# Mutating a minibinder against a DUF192 domain-containing protein

The target was a DUF192 domain-containing protein from Myxococcota.

Target sequence: MASEAPPSAPPVAPGTCPKDPGGEGKLAHVRVGFPDARGTPSVDAELVTTSTQIERGLMYRMTMAEDAGMLFRLSERKEHTFWMHNTCLSLDMLFVEDDGLIVGVVERAAPLTDTIRSVGCPSKWVLEVNAGWARRHGVEPGQRLTIPSEARR

Starting binder sequence: GNYLPDDKLLKHHKEQTKIMVAAMPDNKEAKKLEKKLLKAVKKKDAMKAYRIYNKNLAIYEKWAAEQAAKQ

Predicted structure:
Amino acid sequence: MASEAPPSAPPVAPGTCPKDPGGEGKLAHVRVGFPDARGTPSVDAELVTTSTQIERGLMYRMTMAEDAGMLFRLSERKEHTFWMHNTCLSLDMLFVEDDGLIVGVVERAAPLTDTIRSVGCPSKWVLEVNAGWARRHGVEPGQRLTIPSEARR
Amino acid sequence: GNYLPDDKLLKHHKEQTKIMVAAMPDNKEAKKLEKKLLKAVKKKDAMKAYRIYNKNLAIYEKWAAEQAAKQ
């Protein structure tokens, strides 16, 4: 059976997003603040915490509101890897230490690409937002974001 | 995106390397890299497997560009 060649994934044409197989329940929302960033913006993030939730992430989503995102709570502090498998949005990925320090940013990860994204530093959280959001708000490594207490429970 | 745990990272790179090496049956370096990758997979060393995969990917991308140029 022929398989597609690995990862130099091209941009995906409209209408090629894989169909959502269903099964996602409602997710809690938390608000993530950026006190060091221009305009002190915030993100209304869906919170994902279980293995099933974090491995699905933003798969199959066709739209996301400008200041929405997804906050991944990871169980272990280590270098983590993310990708855009079955992910039809273009995203920025913010890799974050447990105390809120942004340790790395992947900008404009292309939809439906299996390229592995990592920033070479340990983290405990990842916040995904629309592509370009970080640059538009002057968000960069070395700044701190606020992990709300309800995300830690 | 979405989170890629170590076991899926290992599985993904093993599968992708098998495909790339099969496309290049005469490439001895690609086969050598696949053997090294399989050792890293057996040891569950996901980041080492990823780095070896990237070496094979570079060989594969050069090969693919050469095939496209023959069109």
């Amino acid at each position: 059976m022929a398989s597609e060649a690995p990862p130099s994934a091209p941009p995906v044409a409209p209408g090629t997003c894989p169909k959502d197989p269903g099964g996602e329940g409602k997710l809690a929302h938390v608000r993530v603040g950026f006190p060091d960033a221009r305009g002190t913006p915030s993100v209304d993030a869906e919170l994902v915490t279980t293995s099933t939730q974090i491995e699905r992430g933003l798969m199959y989503r066709m739209t996301m509101a400008e200041d929405a995102g997804m906050l991944f709570r990871l169980s272990e502090r280590k270098e983590h890897t993310f990708w855009m498998h079955n992910t039809c949005l273009s995203l920025d990925m913010l890799f974050v230490e447990d105390d809120g320090l942004i340790v790395g940013v992947v900008e404009r990860a292309a939809p439906l690409t299996d390229t592995i994204r990592s920033v070479g530093c340990p983290s405990k959280w990842v916040l995904e937002v629309n592509a370009g959001w970080a640059r538009r708000h002057g968000v960069e490594p070395g700044q701190r974001l606020t992990i709300p207490s309800e995300a830690r429970r | 995106g979405n989170y890629l745990p170590d076991d899926k990272l290992l599985k993904h790179h093993k599968e992708q390397t098998k495909i790339m090496v099969a496309a290049m049956p005469d490439n001895k370096e690609a086969k050598k890299l696949e053997k090294k990758l399989l050792k890293a997979v057996k040891k569950k060393d996901a980041m080492k497997a990823y780095r070896i995969y990237n070496k094979n990917l570079a060989i594969y991308e050069k090969w693919a560009a050469e095939q496209a140029a023959k069109q």

All structures and outcomes described here came from computational prediction, and nobody measured binding.

## Trial 1: Leu4Phe

Leu4Phe was expected to weaken binding greatly. In the binder's N-terminal loop, Leu4 had rested against target Trp83 while its backbone hydrogen-bonded to target Thr81. With phenylalanine, the binder could not be placed reliably, suggesting that a rigid aromatic ring fitted poorly despite being hydrophobic.

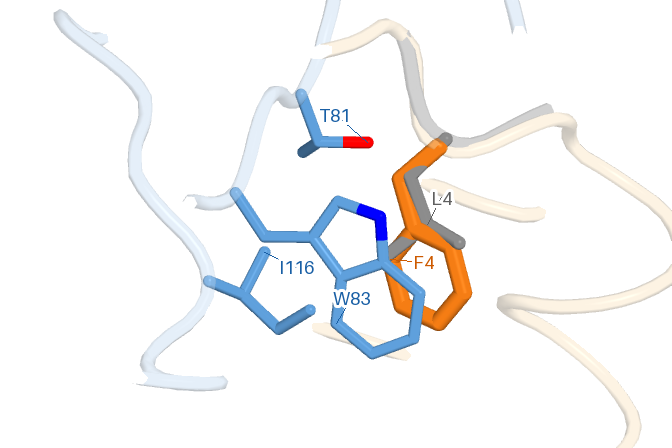
Leu4Phe near target Thr81, Trp83 and Ile116, with the old side chain gray, the new one orange and target residues blue. Each close-up shows one of several predicted models, with close polar atoms joined by dashes; only those that persist from model to model count as bonds in the text.

## Trial 2: Tyr50Leu

For Tyr50Leu, the predicted call was enhanced binding. Tyr50, in the binder's third helix, had packed against target Ile116 and hydrogen-bonded to its backbone. Leucine kept only the packing, so nonpolar contact apparently mattered more than that bond. This variant became the working design.

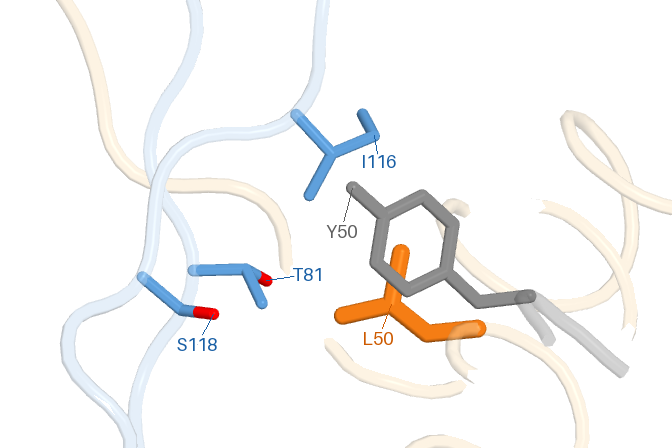
Tyr50Leu near target Thr81, Ile116 and Ser118.

## Trial 3: Leu9Glu

Binding-wise, the Leu9Glu variant was predicted to be severely impaired. Leu9, in the binder's first helix, had lain against target Thr81 and Ile116, and glutamate left no dependable bound model. Burying a charge beside isoleucine probably cost hydration without offering anything in return.

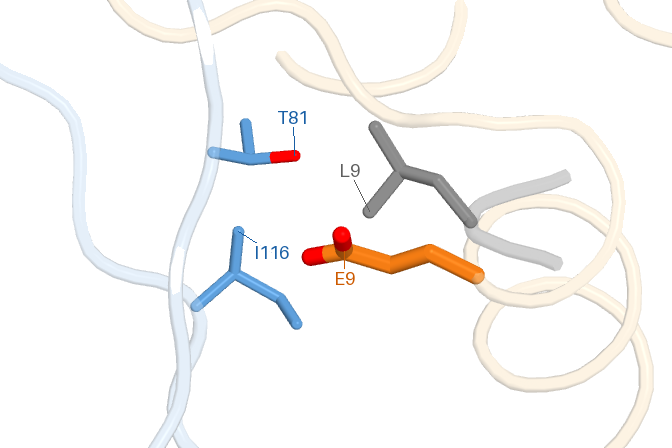
Leu9Glu laid onto the earlier design's pose, beside target Thr81 and Ile116.

## Trial 4: Leu4Gln, Pro5Leu and Met47Ile

With Leu4Gln, Pro5Leu and Met47Ile, binding was likely to be far poorer, according to the prediction. In the binder's loop, Leu4 had touched target Trp83, and Pro5 target Glu55; Met47 in the third helix had met target Glu79 and Thr81. No convincing complex emerged. Making position 4 polar was a plausible cause, but the mutations were not tested separately.

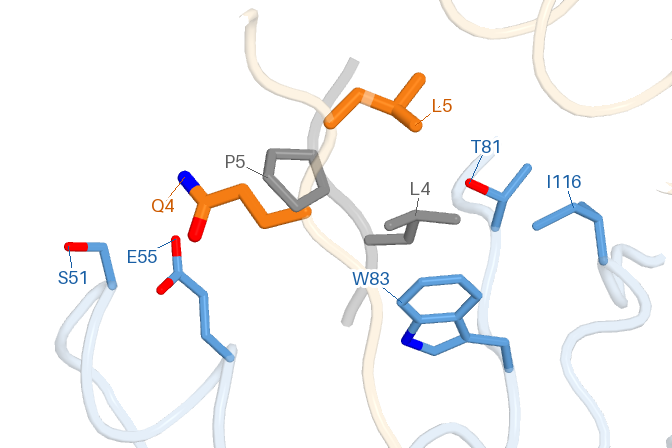
Leu4Gln and Pro5Leu among target Ser51, Glu55, Thr81, Trp83 and Ile116.

## Trial 5: Gln67Glu

The Gln67Glu change was computed to be roughly neutral for binding. This position lay near the end of the binder's third helix, where neither side chain made lasting contact with the target. The working design kept glutamine.

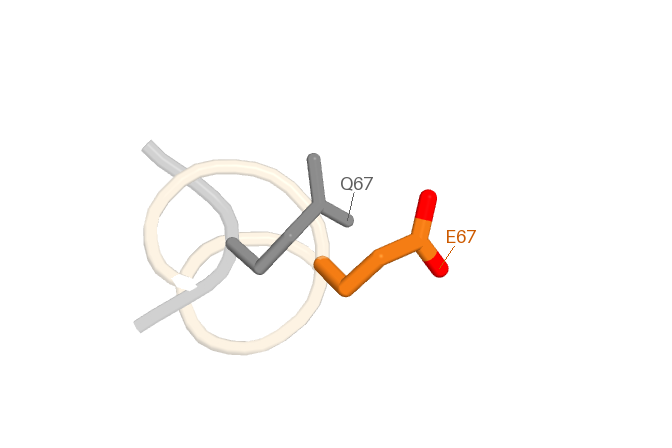
Gln67Glu, with no target residue close enough to draw.

## Trial 6: Pro5Lys

With Pro5Lys, the binder was predicted to bind worse. Like proline, lysine at this loop position packed against target Glu55, and it added a salt bridge, so the contacts did not explain the decline. Proline restricts backbone rotation and may have held the loop in a useful shape.

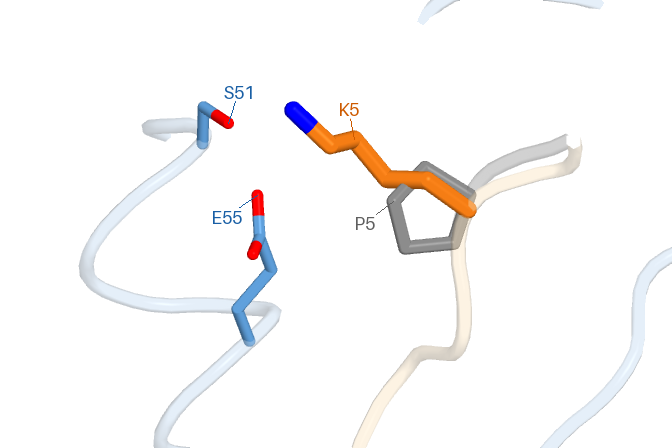
Pro5Lys beside target Ser51 and Glu55.

## Trial 7: Leu4Asn

Leu4Asn was expected to weaken binding sharply, and the binder's placement became uncertain. Asparagine could in principle make the same backbone bonds to target Thr81, but its polar amide was probably a poor substitute for leucine against the ring of target Trp83.

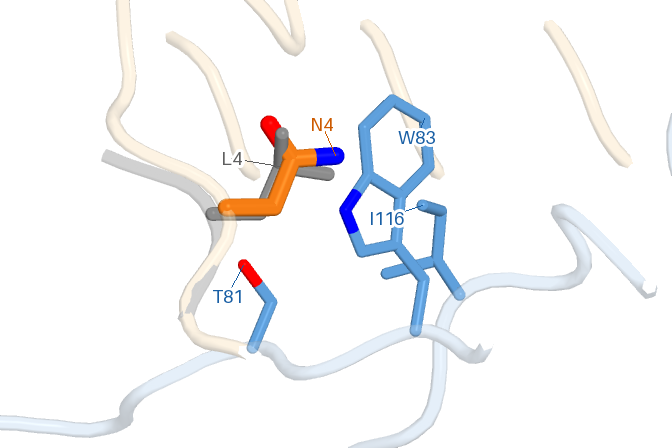
Leu4Asn near target Thr81, Trp83 and Ile116.

## Trial 8: Leu50Ala

The predicted call on Leu50Ala was little change in binding. Alanine still reached target Ile116, suggesting that this helix position needed little bulk.

Other contacts shifted. Binder Asn2 traded hydrogen bonds with target His85 and Thr87 for bonding to the target's Glu55 backbone, and binder Tyr3 left target His80. Binder Leu4 gained contact with target Glu55, while binder Asn54 bonded to the target's Ile116 backbone. These gains and losses may have balanced out. The working design retained Leu50.

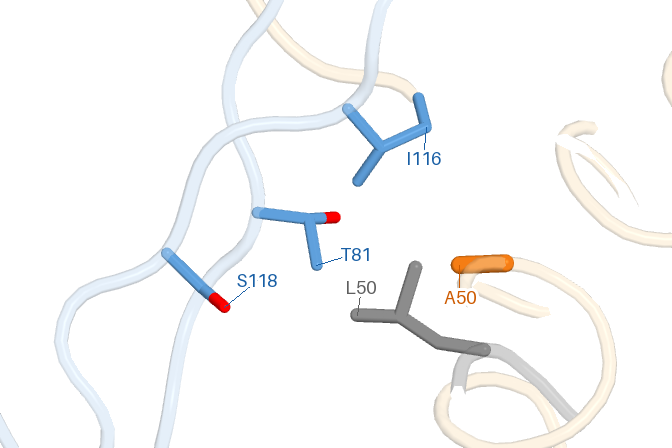
Leu50Ala near target Thr81, Ile116 and Ser118.

## Trial 9: Leu4Ala

In modelled binding, the Leu4Ala variant was badly impaired, with no trustworthy bound arrangement. A methyl group was probably too short to cover target Trp83. Together with the aromatic and polar replacements, this suggested that the loop position needed leucine's shape as well as its hydrophobicity.

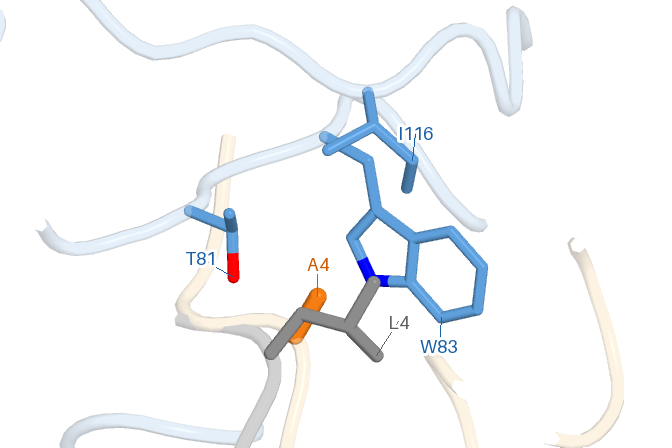
Leu4Ala near target Thr81, Trp83 and Ile116.

## Trial 10: Pro5Tyr

With Pro5Tyr, binding was expected to be much poorer. Tyrosine kept the contact with target Glu55 and also reached target Ser51, while binder Tyr3 gained a hydrogen bond to target His80. As with lysine, the added contacts did not account for the outcome, and losing proline's constraint on the loop remained a possible reason.

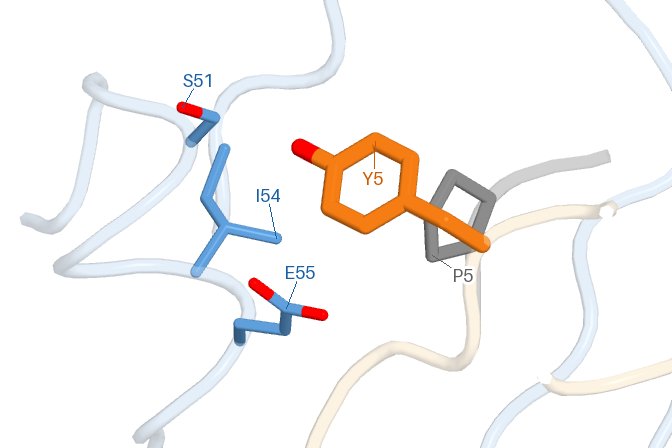
Pro5Tyr beside target Ser51, Ile54 and Glu55.

## Trial 11: Gly1Met

The Gly1Met change hurt predicted binding severely. At the tip of the binder's loop, the Gly1 backbone had hydrogen-bonded to target Glu128 and the backbone of target Leu58. Methionine gave no reliable complex, perhaps because this site left no room for a side chain.

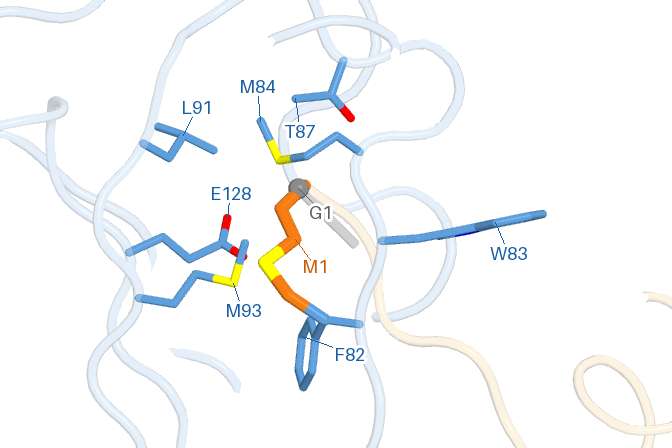
Gly1Met among target Phe82, Trp83, Met84, Thr87, Leu91, Met93 and Glu128.

## Trial 12: Asp6Glu, Lys8Ala and Leu9Glu

Given Asp6Glu, Lys8Ala and Leu9Glu, the binder was predicted to bind far worse. In its first helix, Asp6 and Lys8 had formed salt bridges with target Lys78 and Glu55, respectively, and Leu9 had covered target Thr81 and Ile116. The variant could not be positioned with confidence. Leu9Glu alone had done the same, so little could be learned about the other mutations.

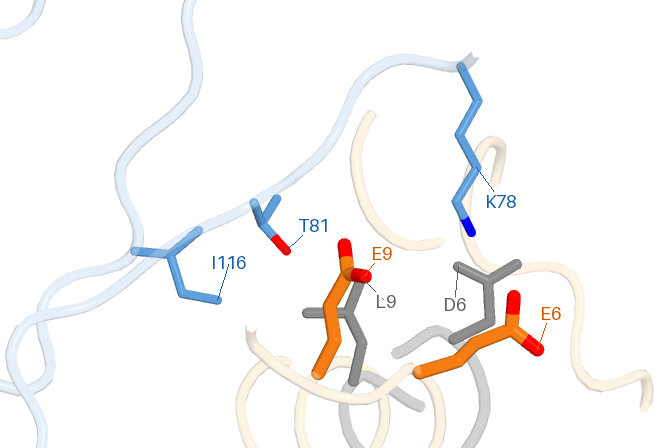
Leu9Glu and Asp6Glu near target Lys78, Thr81 and Ile116.

## Trial 13: Tyr3Phe, Asp6Thr and Leu50Val

Together, Tyr3Phe, Asp6Thr and Leu50Val were expected to weaken binding greatly. Tyr3 in the binder's loop had nestled among target Ile54, Leu74, His80 and Phe82. Binder Asp6 had paired with target Lys78, and binder Leu50 had touched target Ile116. Threonine and valine branch close to the backbone, which can disfavor helices, but without a credible complex or separate tests the cause stayed open.

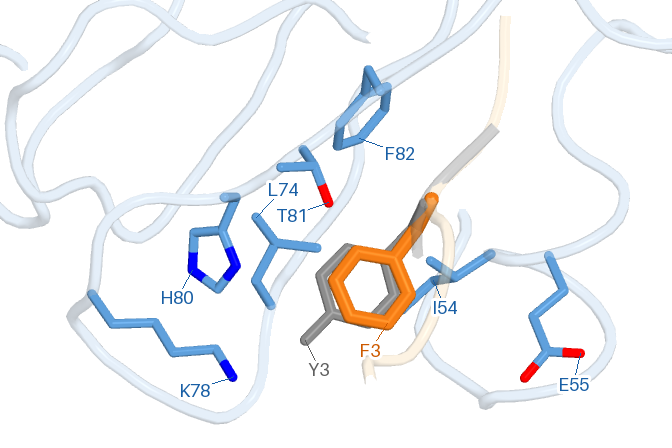
Tyr3Phe amid target residues including Ile54, Leu74, His80 and Phe82.

## Trial 14: Tyr3Arg, Leu4Phe and His12Arg

For Tyr3Arg, Leu4Phe and His12Arg, the predicted call was greatly reduced binding, and the bound arrangement was uncertain. His12, in the binder's first helix, had leaned on target Trp83 and Ile116. Arginine there and at loop position 3 introduced charge where contacts had been largely nonpolar, although Leu4Phe alone had already been enough for a large predicted loss.

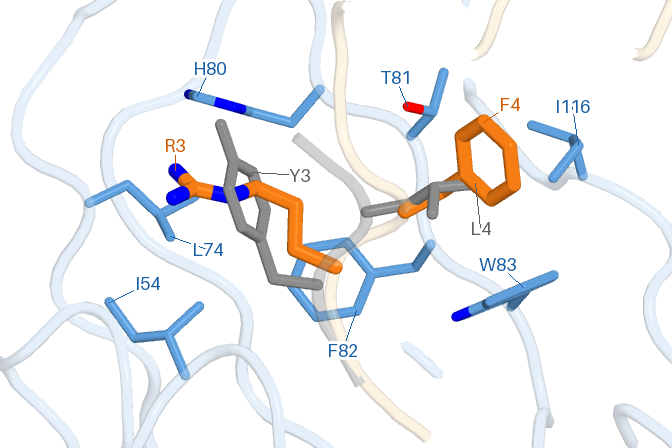
Tyr3Arg and Leu4Phe near target Ile54, Leu74, His80, Thr81, Phe82, Trp83 and Ile116.

## Trial 15: Gly1Asn

Binding-wise, the Gly1Asn variant was modelled as heavily impaired. Asparagine lay against target Trp83 and gave up glycine's backbone bonds to target Leu58 and Glu128. Binder Asn2 also lost a hydrogen bond to target Trp83, while binder Tyr3 gained one to target His80. The added side chain seemed to displace the loop's tip.

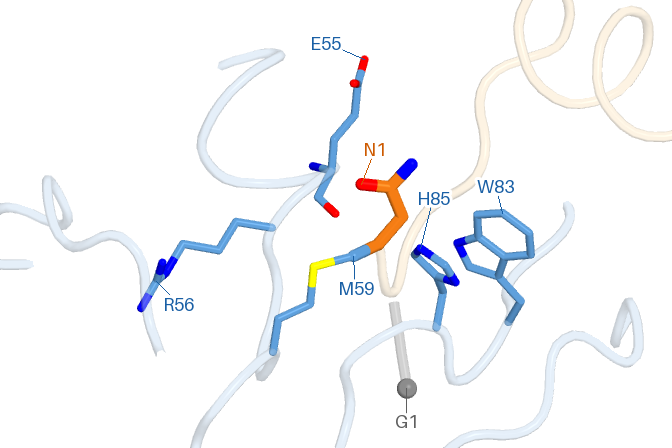
Gly1Asn near target Glu55, Arg56, Met59, Trp83 and His85, with the old binder laid onto the new pose.

## Trial 16: His13Thr, Asn56Leu and Tyr60Phe

The combination of His13Thr, Asn56Leu and Tyr60Phe helped predicted binding greatly. In the binder's first helix, His13 had packed against target Ile116, which threonine only grazed. Positions 56 and 60, in its third helix, had no persistent target contact before or after.

Elsewhere, binder Leu4 gained packing against target Thr81 and Ile116, and binder His12 against target Asp114. A smaller residue at 13 may have let its neighbors settle closer, or the more hydrophobic third helix may have steadied the fold; no single mutation could be credited. All three entered the working design.

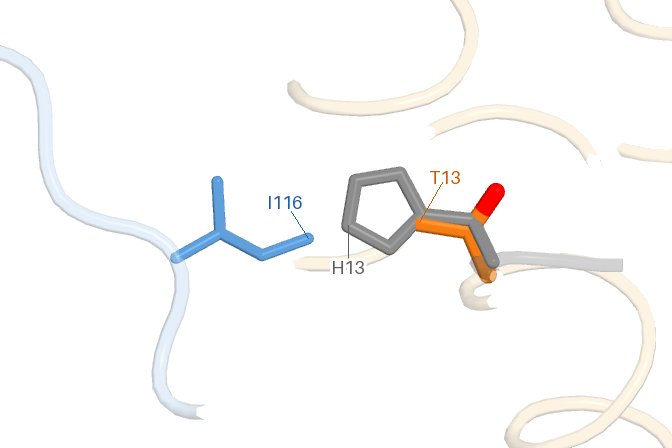
His13Thr beside target Ile116.

## Trial 17: Tyr3Phe, Asp6Val and His12Phe

With Tyr3Phe, Asp6Val and His12Phe, predicted binding was comparable to that of the working design. Binder Phe3 preserved tyrosine's packing and its backbone bond to target Ile54, suggesting that the hydroxyl was dispensable here. Binder Val6 lost the salt bridge and merely brushed target Lys78, while binder Phe12 kept target Trp83 and Asp114 and added Ile116. Those effects may have offset each other. None of the mutations was carried forward.

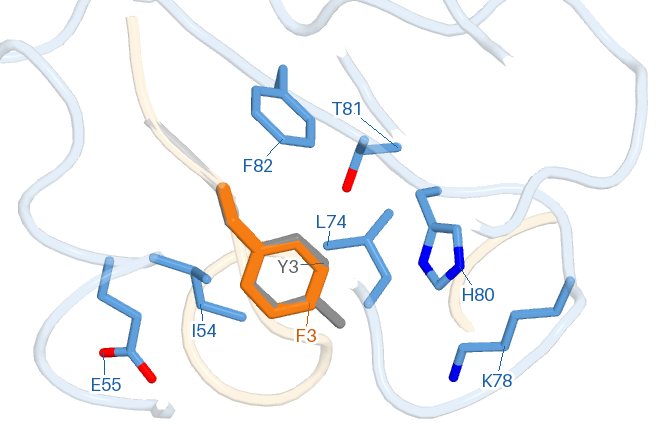
Tyr3Phe surrounded by target residues including Ile54, Leu74, His80 and Phe82.

## Trial 18: Tyr53Leu

With Tyr53Leu, the binder was expected to bind worse. Tyr53, in its third helix, had made only glancing contact with target Ile116, and leucine made no consistent contact. So faint an interaction hardly explained the result; the ring may also have supported the binder's own structure.

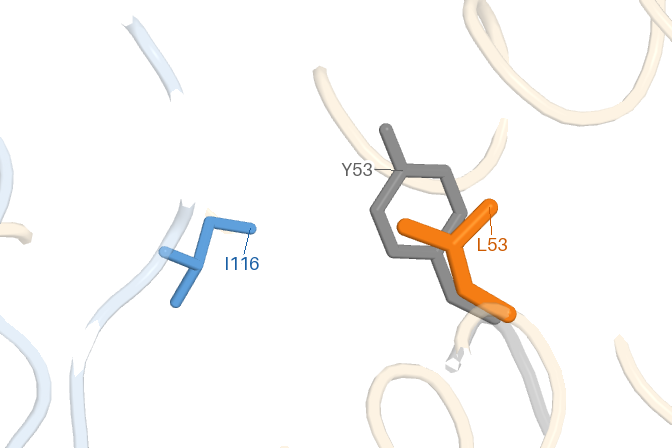
Tyr53Leu near target Ile116.

## Trial 19: Gly1Asn

Gly1Asn, now made in the updated working design, was expected to weaken binding. Asparagine packed against target Glu55, Met59 and Trp83, and its backbone bonded to target Trp83 and His85, but glycine's bonds to target Leu58 and Glu128 were gone again. Binder Asn2 picked up the target's Leu58 backbone while losing packing with Glu55 and a hydrogen bond to Trp83. The rearranged tip apparently could not replace the original anchor.

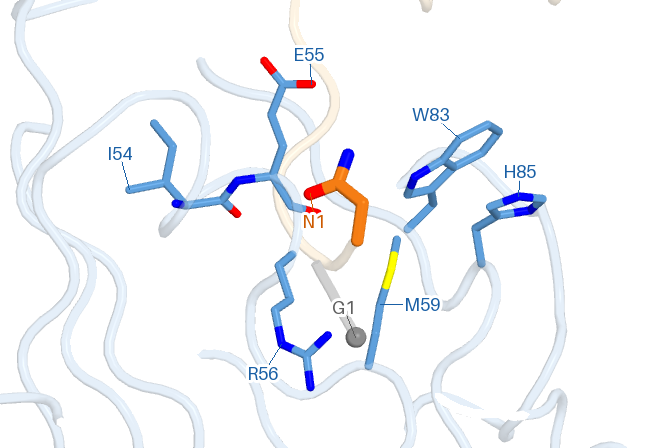
Gly1Asn near target Ile54, Glu55, Arg56, Met59, Trp83 and His85, with the old binder laid onto the new pose.

## The final design

The best design carried Tyr50Leu, His13Thr, Asn56Leu and Tyr60Phe. It was predicted to bind far better than the starting binder, with a confidently modelled interface.

Final sequence: GNYLPDDKLLKHTKEQTKIMVAAMPDNKEAKKLEKKLLKAVKKKDAMKALRIYNKLLAIFEKWAAEQAAKQ

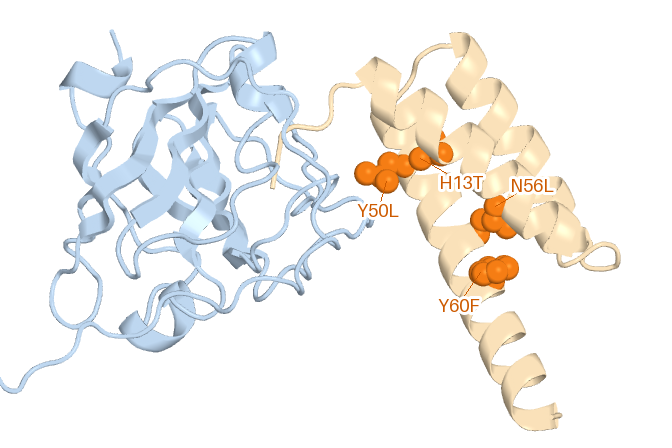
The whole final complex, with the target pale blue, the binder pale orange and side chains that differ from the start as orange spheres.

## What this target wants from a binder

The predictions favored an N-terminal binder loop of Gly1, Asn2, Tyr3 and Leu4, whose backbone paired with that of target Leu58, Trp83, Ile54 and Thr81, respectively. Position 1 did best as glycine, which also reached target Glu128. Asn2 supplied further hydrogen bonds but was never varied. Position 3 suited an aromatic ring against target Ile54, Leu74, His80 and Phe82. Position 4 favored leucine against target Trp83 over every alternative tried, and position 5 favored proline even over residues that added contacts.

On the binder's helices, the predictions favored nonpolar cover for target Thr81 and Ile116, with leucine at 9 and leucine or alanine at 50. Binder Met47, His12 and the salt bridges from Asp6 and Lys8 completed the interface, though their individual worth was not isolated. Tyr53 was worth keeping, as were Thr13, Leu56 and Phe60 as a set, despite little direct contact.

The changes to avoid, by these predictions, were a side chain at binder position 1, a smaller, aromatic or polar residue at 4, loss of proline at 5, and a negative charge at 9.